Nanobody mutations against a clover Rx N-terminal domain-containing protein

Target, an Rx N-terminal domain-containing protein from Trifolium, possibly a single domain: MNSPPRSTSTISSTKGPDSLPNVETLVESMKGMLREDLDNMLKTPWLVEHFLEIVEDLQSLATQLTPLQLGFLNQVKMVGNLLISDLPFIQSLDEASHKNINDLKRAHMIEAWTNIKAFARHL

Starting nanobody: EVQLLESGGGLVQPGGSLRLSCAASGRPLSTYNIGWFRQAPGKGREFVATIIRILLIAYYGDSVKGRFTISRDNSKNTAYLQMNSLRAEDTAVYYCAAVRYLSRYYDRPSTYDYWGQGTQVTVSS

In silico complex, binder last:
Amino acid sequence: MNSPPRSTSTISSTKGPDSLPNVETLVESMKGMLREDLDNMLKTPWLVEHFLEIVEDLQSLATQLTPLQLGFLNQVKMVGNLLISDLPFIQSLDEASHKNINDLKRAHMIEAWTNIKAFARHL
Amino acid sequence: EVQLLESGGGLVQPGGSLRLSCAASGRPLSTYNIGWFRQAPGKGREFVATIIRILLIAYYGDSVKGRFTISRDNSKNTAYLQMNSLRAEDTAVYYCAAVRYLSRYYDRPSTYDYWGQGTQVTVSS
Repeated sequence: MNSPPRSTSTISSTKGPDSLPNVETLVESMKGMLREDLDNMLKTPWLVEHFLEIVEDLQSLATQLTPLQLGFLNQVKMVGNLLISDLPFIQSLDEASHKNINDLKRAHMIEAWTNIKAFARHL
Repeated sequence: EVQLLESGGGLVQPGGSLRLSCAASGRPLSTYNIGWFRQAPGKGREFVATIIRILLIAYYGDSVKGRFTISRDNSKNTAYLQMNSLRAEDTAVYYCAAVRYLSRYYDRPSTYDYWGQGTQVTVSS
């Protein structure tokens, strides 16, 4: 950034420095992502991509995280892994042969999503 | 800060092929979502393709689907646009663009923070 301080007095043709947002900004961004409806998330690849981008950047800053923030990171990493492994499968389902598997994977995702939303309240 | 340099443009006959390259320096290309846009004379920049950085899913403009392929080779710090079955309406300056965080507006030039200077593609019989 540009995060602290901001270049408010000078017009620039480019955005601020190509630095990572700080930990607080990334955590708040992830909290914002968790307010998305899970069904909308699962059908919207750019949303999934953005979720994963935040996870990756938080992981790169892992040594700067508090123990509570590290626990949060571990939870969102678990959801990220489920999104990577299961999303193509869910999206490519043959209606008849994959319905029960899709229901089980969706229920697992809902549980994981609910758990990290509850965790986020302690941040 | 990342700098982008396009290459591979030129003159080609209709039905021909070209491969454009977008070489990055200053920062690893792997940390960016990469887009290609094009601008014909007197027109705005038109979305051509984007390859997102983690899921590696590609999005294409309707006018190029099935003919163009976007790809990236992070070990060479380079993205590519393979253009097949070229038509006269593909004549434009082609720009490479980069952004760290994707949004729903991945098909709009305003989403991208870093731009190359462009490479001319001319399709003429």

The site comprised a helical stretch of the target from Pro45 to Asp57 and a loop from Pro17 to Pro21. The helix offered the acids Glu49, Glu53, Glu56 and Asp57 beside nonpolar Pro45, Trp46, Val48 and Leu52, and the loop added Asp18. All structures and binding effects here were predicted, not measured. Numbering is sequential along each chain, not by an antibody scheme. Mutations always refer to the binder, and each variant was compared with the working design, the best so far.

The first variant carried N33L and L55E, and its predicted binding was greatly diminished. No reliable pose emerged. Binder Asn33 had hydrogen-bonded to target Glu53, which a leucine side chain cannot do. Leu55 in CDR2 had rested against target Val48, Glu49 and Leu52, where glutamate would put charge beside both hydrophobic residues and another acid. Either change could have been responsible.

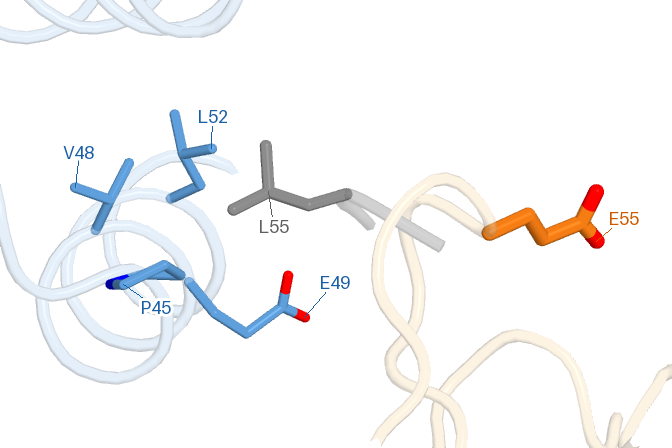
L55E laid onto the earlier pose near target Val48, Glu49 and Leu52, with the old side chain gray, the new orange and target residues blue. Dashes in these pictures mark polar contacts in a single prediction; the text goes by what most predictions agree on, which may be fewer bonds.

With R53L and Y101F, binding was likely to be far poorer. Binder Arg53 had formed salt bridges with target Glu53 and Glu56, whereas leucine held no lasting contact. In CDR3, Tyr101 had hydrogen-bonded to target Asp57. Phenylalanine lacked the hydroxyl and, in a different pose, lay against target Leu52, Glu53 and Glu56. Removing two partners for the acids plausibly unseated the nanobody.

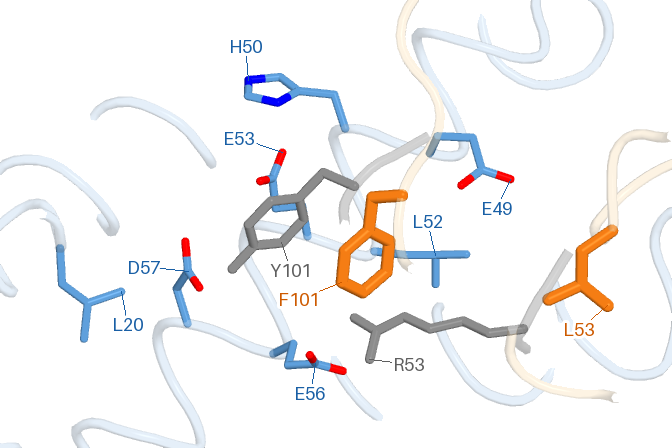
R53L and Y101F with target Glu49, Leu52, Glu53, Glu56 and Asp57.

The binder with R53E and R104G was a far weaker predicted hit, with no dependable pose. Glutamate at binder position 53 would face the target acids that arginine had paired with, probably repelling them. Glycine also removed the side chain that had leaned on target Trp46.

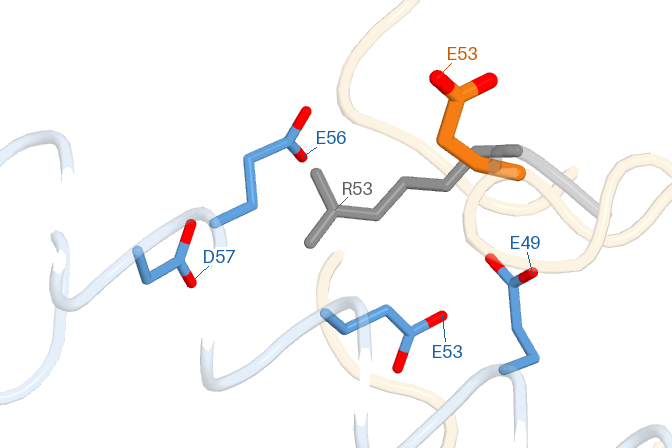
R53E laid onto the earlier pose near target Glu49, Glu53, Glu56 and Asp57.

For I54A with D113K, predicted binding went down sharply, and the complex could not be placed with confidence. Binder Ile54 had nestled among target Glu49, Leu52, Glu53 and Glu56, a surface alanine would cover poorly. Binder Asp113 had only grazed target Lys15, though lysine there would bring like charges together.

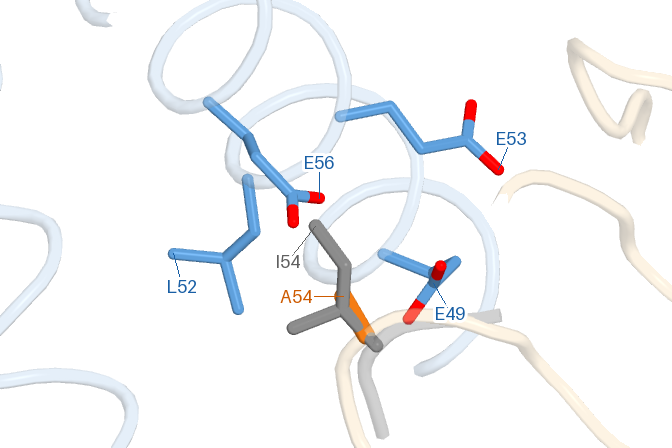
I54A beside target Glu49, Leu52, Glu53 and Glu56.

The next variant combined N33Y and I54R, and computed binding was greatly diminished, again without a trustworthy pose. Arginine might seem suited to the acids around binder position 54, but isoleucine had fitted against target Leu52 and probably the glutamates' carbon stems. Tyrosine may also have been too large to replace binder Asn33's hydrogen bond to target Glu53.

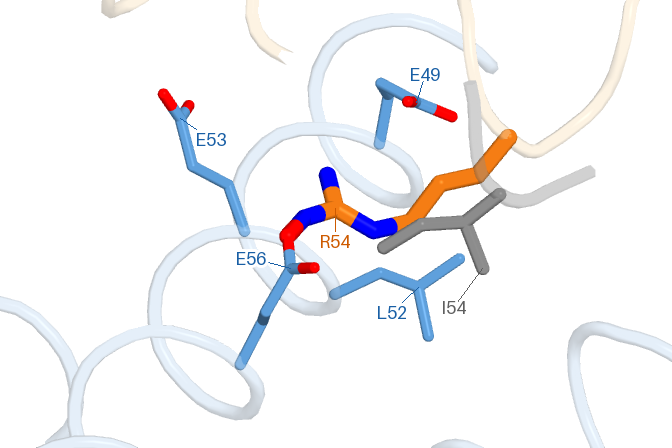
I54R beside target Glu49, Leu52, Glu53 and Glu56.

With I54S and L55V, binding was expected to be much poorer. Binder Ser54 kept the backbone hydrogen bond to target Glu49, added another and still touched Leu52, but no longer packed on the glutamates. Val55 left Leu55's contacts for target Leu87 as the pose shifted. New polar contacts apparently could not compensate for shrinking both hydrophobic side chains.

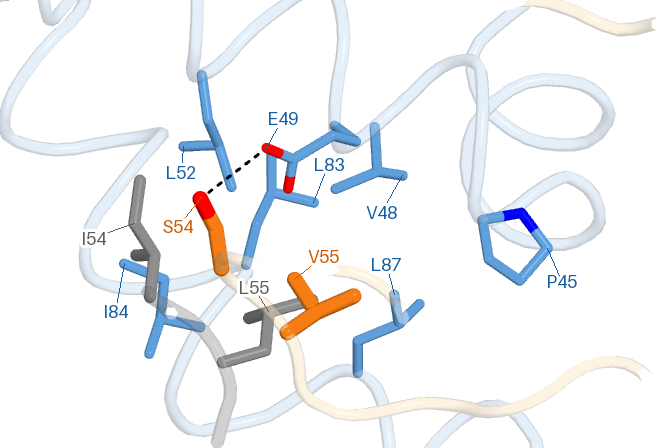
I54S and L55V with target Val48, Glu49, Leu52 and Leu87.

The binder with L55I and Y59F was a comparable predicted hit. Binder Ile55 preserved the backbone bond to target Glu49 and packed against Pro45, Val48 and Leu87, suggesting that a hydrophobe of leucine's size sufficed. Phe59 settled against target Pro45, which tyrosine had only brushed. Binder Arg53 lost its salt bridge to target Glu53 without evident net cost.

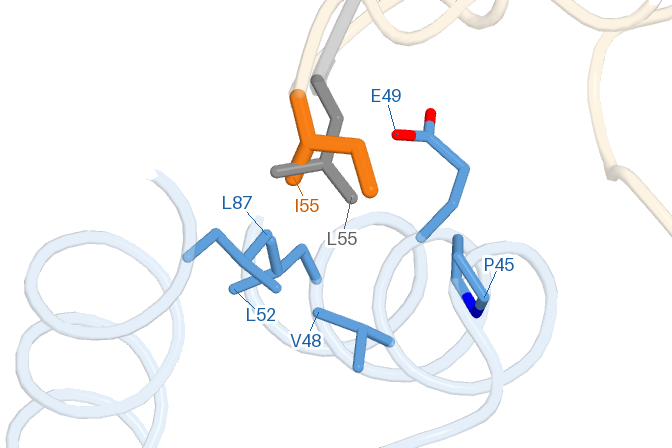
L55I among target Pro45, Val48, Glu49, Leu52 and Leu87.

For R27N with S103W, predicted binding stayed put. In CDR1, Asn27 replaced arginine's salt bridge to target Asp18 with a hydrogen bond. Binder Trp103 reached target Pro5 and His50, whereas serine had scarcely met Trp46. The pose shifted and binder Arg53 let go of target Glu53, so gains and losses may have cancelled.

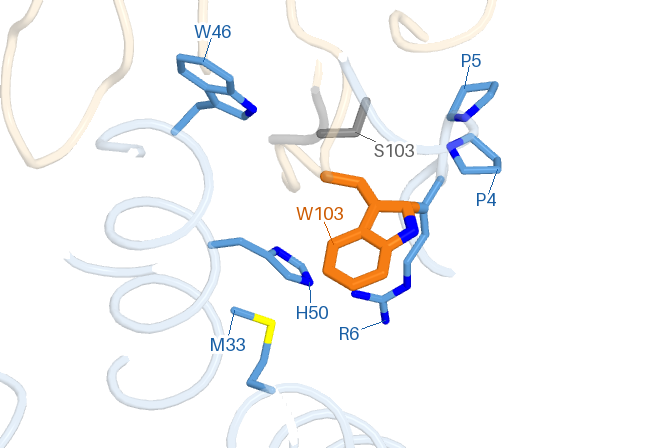
S103W near target Pro5, Trp46 and His50.

Pairing L55I with L102G left computed binding about the same. Binder Ile55 again kept its backbone bond to target Glu49. Gly102 gave up leucine's packing against target Trp46 and Glu49 but retained the backbone hydrogen bond to Glu53, suggesting that the main chain mattered more here than the side chain.

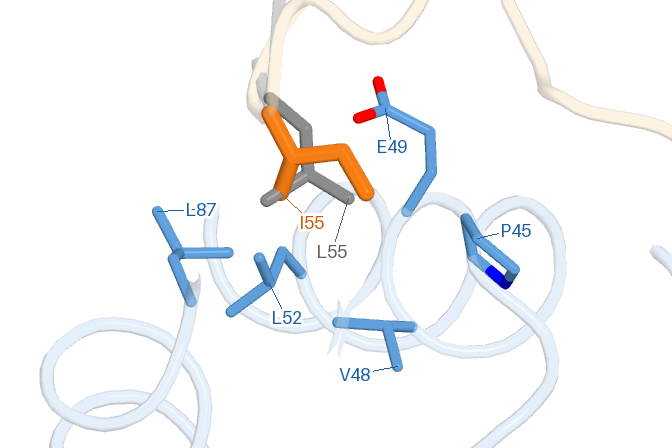
L55I near target Pro45, Glu49 and Leu87.

With Y32W and I57L, binding was likely to be comparable. Binder Trp32 lost tyrosine's hydrogen bond to target Asp18, and Arg27 also released that acid, so these CDR1 links appeared dispensable. Binder Leu57 covered target Pro45 as isoleucine had.

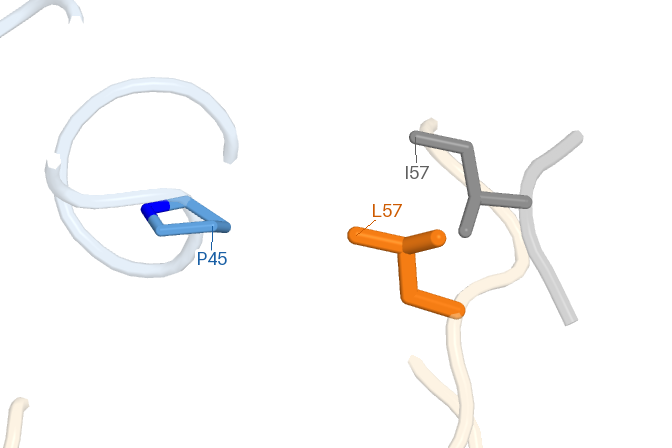
I57L beside target Pro45.

The binder with I54Y and Y59F was a far weaker predicted hit and had no credible pose. Y59F had been tolerated alongside L55I, which cast suspicion on I54Y. An aromatic ring may not have fitted isoleucine's place between target Leu52 and the surrounding glutamates.

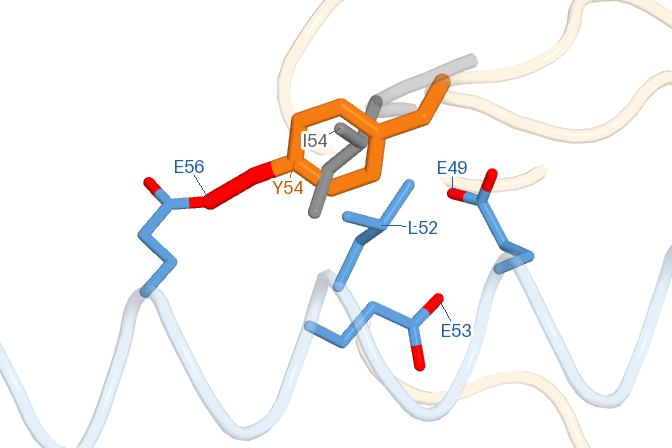
I54Y beside target Glu49, Leu52, Glu53 and Glu56.

For Y101K with Y106F, predicted binding went up. Binder Tyr101 had lain across target Pro21, His50, Glu53 and Asp57; lysine traded that packing and a hydrogen bond for a salt bridge to Asp57. Phe106 kept tyrosine's contact with target Trp46. The pose shifted, bringing binder Arg100 against target Asp18. Charge pairing was a plausible explanation, although neither mutation was tested alone. Both entered the working design.

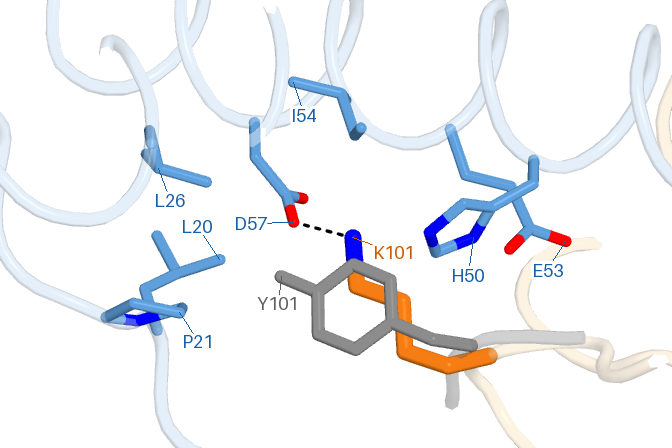
Y101K with target Pro21, His50, Glu53 and Asp57.

Adding K101R and R104P preserved predicted binding. Binder Arg101 maintained the salt bridge to target Asp57 and added a hydrogen bond to the Ser19 backbone, so either cation seemed suitable. Pro104 packed on target Trp46 as arginine had, implying that this contact needed no charge. Neither mutation was kept.

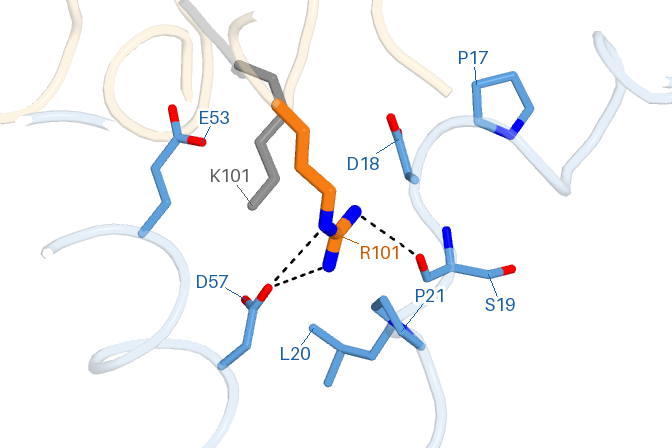
K101R near target Ser19, Glu53 and Asp57.

With F106Y and Y112F, binding was expected to be comparable. The restored binder Tyr106 lacked phenylalanine's steady contact with target Trp46, while Leu55 gained one with target Leu87. Binder position 112 made no persistent contact with either side chain. The hydroxyl at 106 seemed to matter little, and the working design stood.

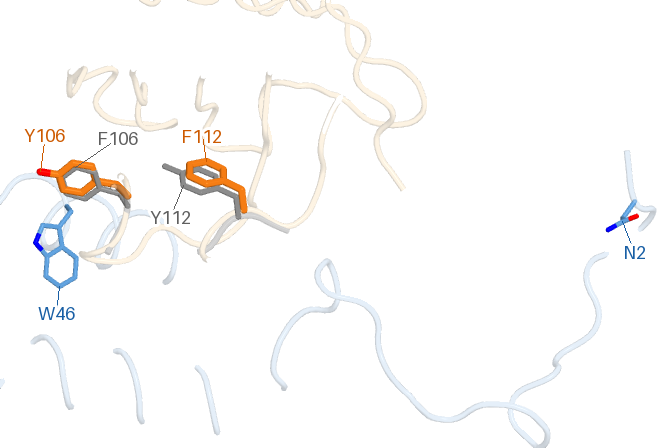
F106Y and Y112F, with target Asn2 and Trp46.

The binder with L56G and R108E was a stronger predicted hit. Neither position, in CDR2 and CDR3 respectively, engaged the target steadily before or after, though binder Arg100 gained a hydrogen bond to the backbone of target Asp18. The contacts did not clearly explain the gain; an indirect effect on loop shape was possible. Both mutations joined the working design.

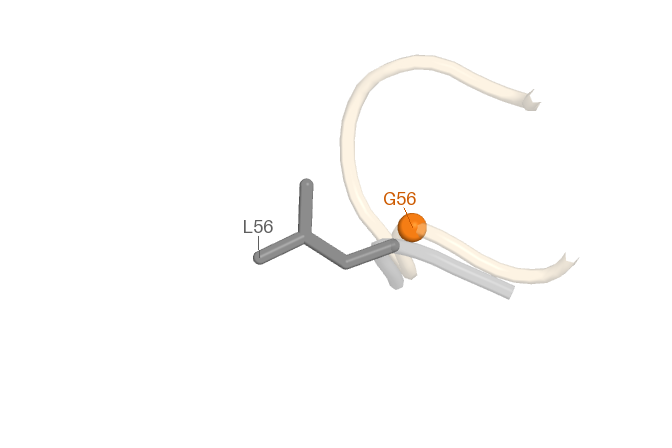
L56G, with no target residue close enough to be drawn.

For T31D with I52S, predicted binding went down. Binder Ser52 still touched target Glu49, as isoleucine had, and added a hydrogen bond, while position 31 remained out of steady contact. However, binder Leu55 lost target Pro45, and Arg100 lost its bond to the Asp18 backbone. The smaller side chain may have loosened CDR2, or the added acid may have been unwelcome near an acidic site. Neither was kept.

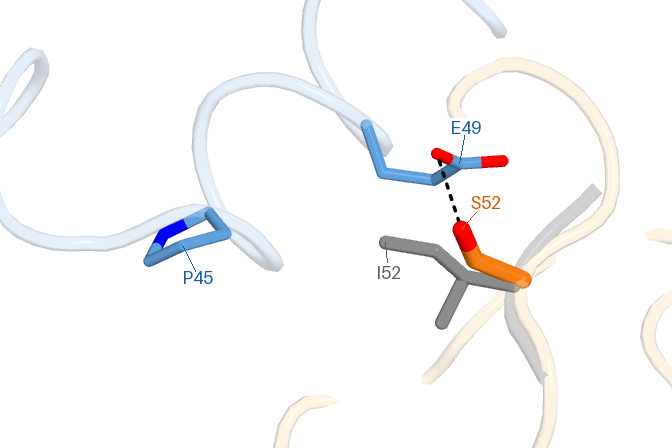
I52S near target Pro45 and Glu49.

The best design overall carried L56G, Y101K, Y106F and R108E. It was predicted to bind better than the start, with moderate confidence in the modelled interface.

Final nanobody: EVQLLESGGGLVQPGGSLRLSCAASGRPLSTYNIGWFRQAPGKGREFVATIIRILGIAYYGDSVKGRFTISRDNSKNTAYLQMNSLRAEDTAVYYCAAVRKLSRYFDEPSTYDYWGQGTQVTVSS

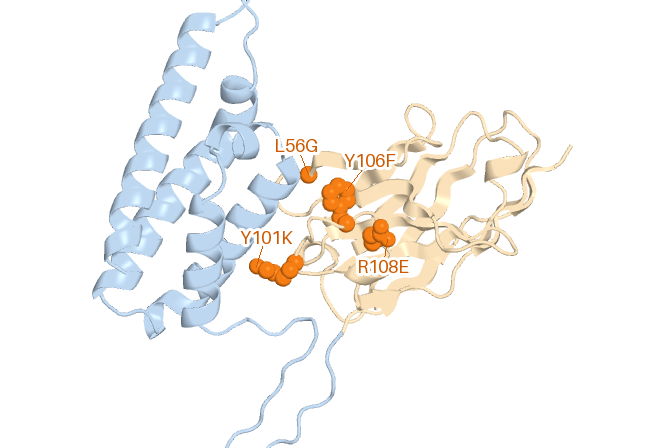
The final complex, with the target pale blue, the binder pale orange and side chains that differ from the start as orange spheres.

Against this target, the predictions favored a hydrophobic CDR2 flanked by partners for the acids. Binder position 54 did best as isoleucine against target Leu52, and 55 accepted leucine or isoleucine near Pro45 and Val48, with the backbone at 53 to 55 hydrogen-bonding to target Glu49. The preferred polar partners were binder Arg53 for target Glu56, Asn33 and the position 102 backbone for target Glu53, and Arg100 with lysine or arginine at 101 for target Asp57. The CDR3 side chains around target Trp46 and the CDR1 links to target Asp18 tolerated more variation.

The predictions argued against small, charged or aromatic replacements at binder position 54, glutamate or valine at 55, serine at 52, and replacing Arg53 or Asn33, although all these were tested in pairs. Positive charge appeared useful where it met a particular target acid, rather than across the whole binder.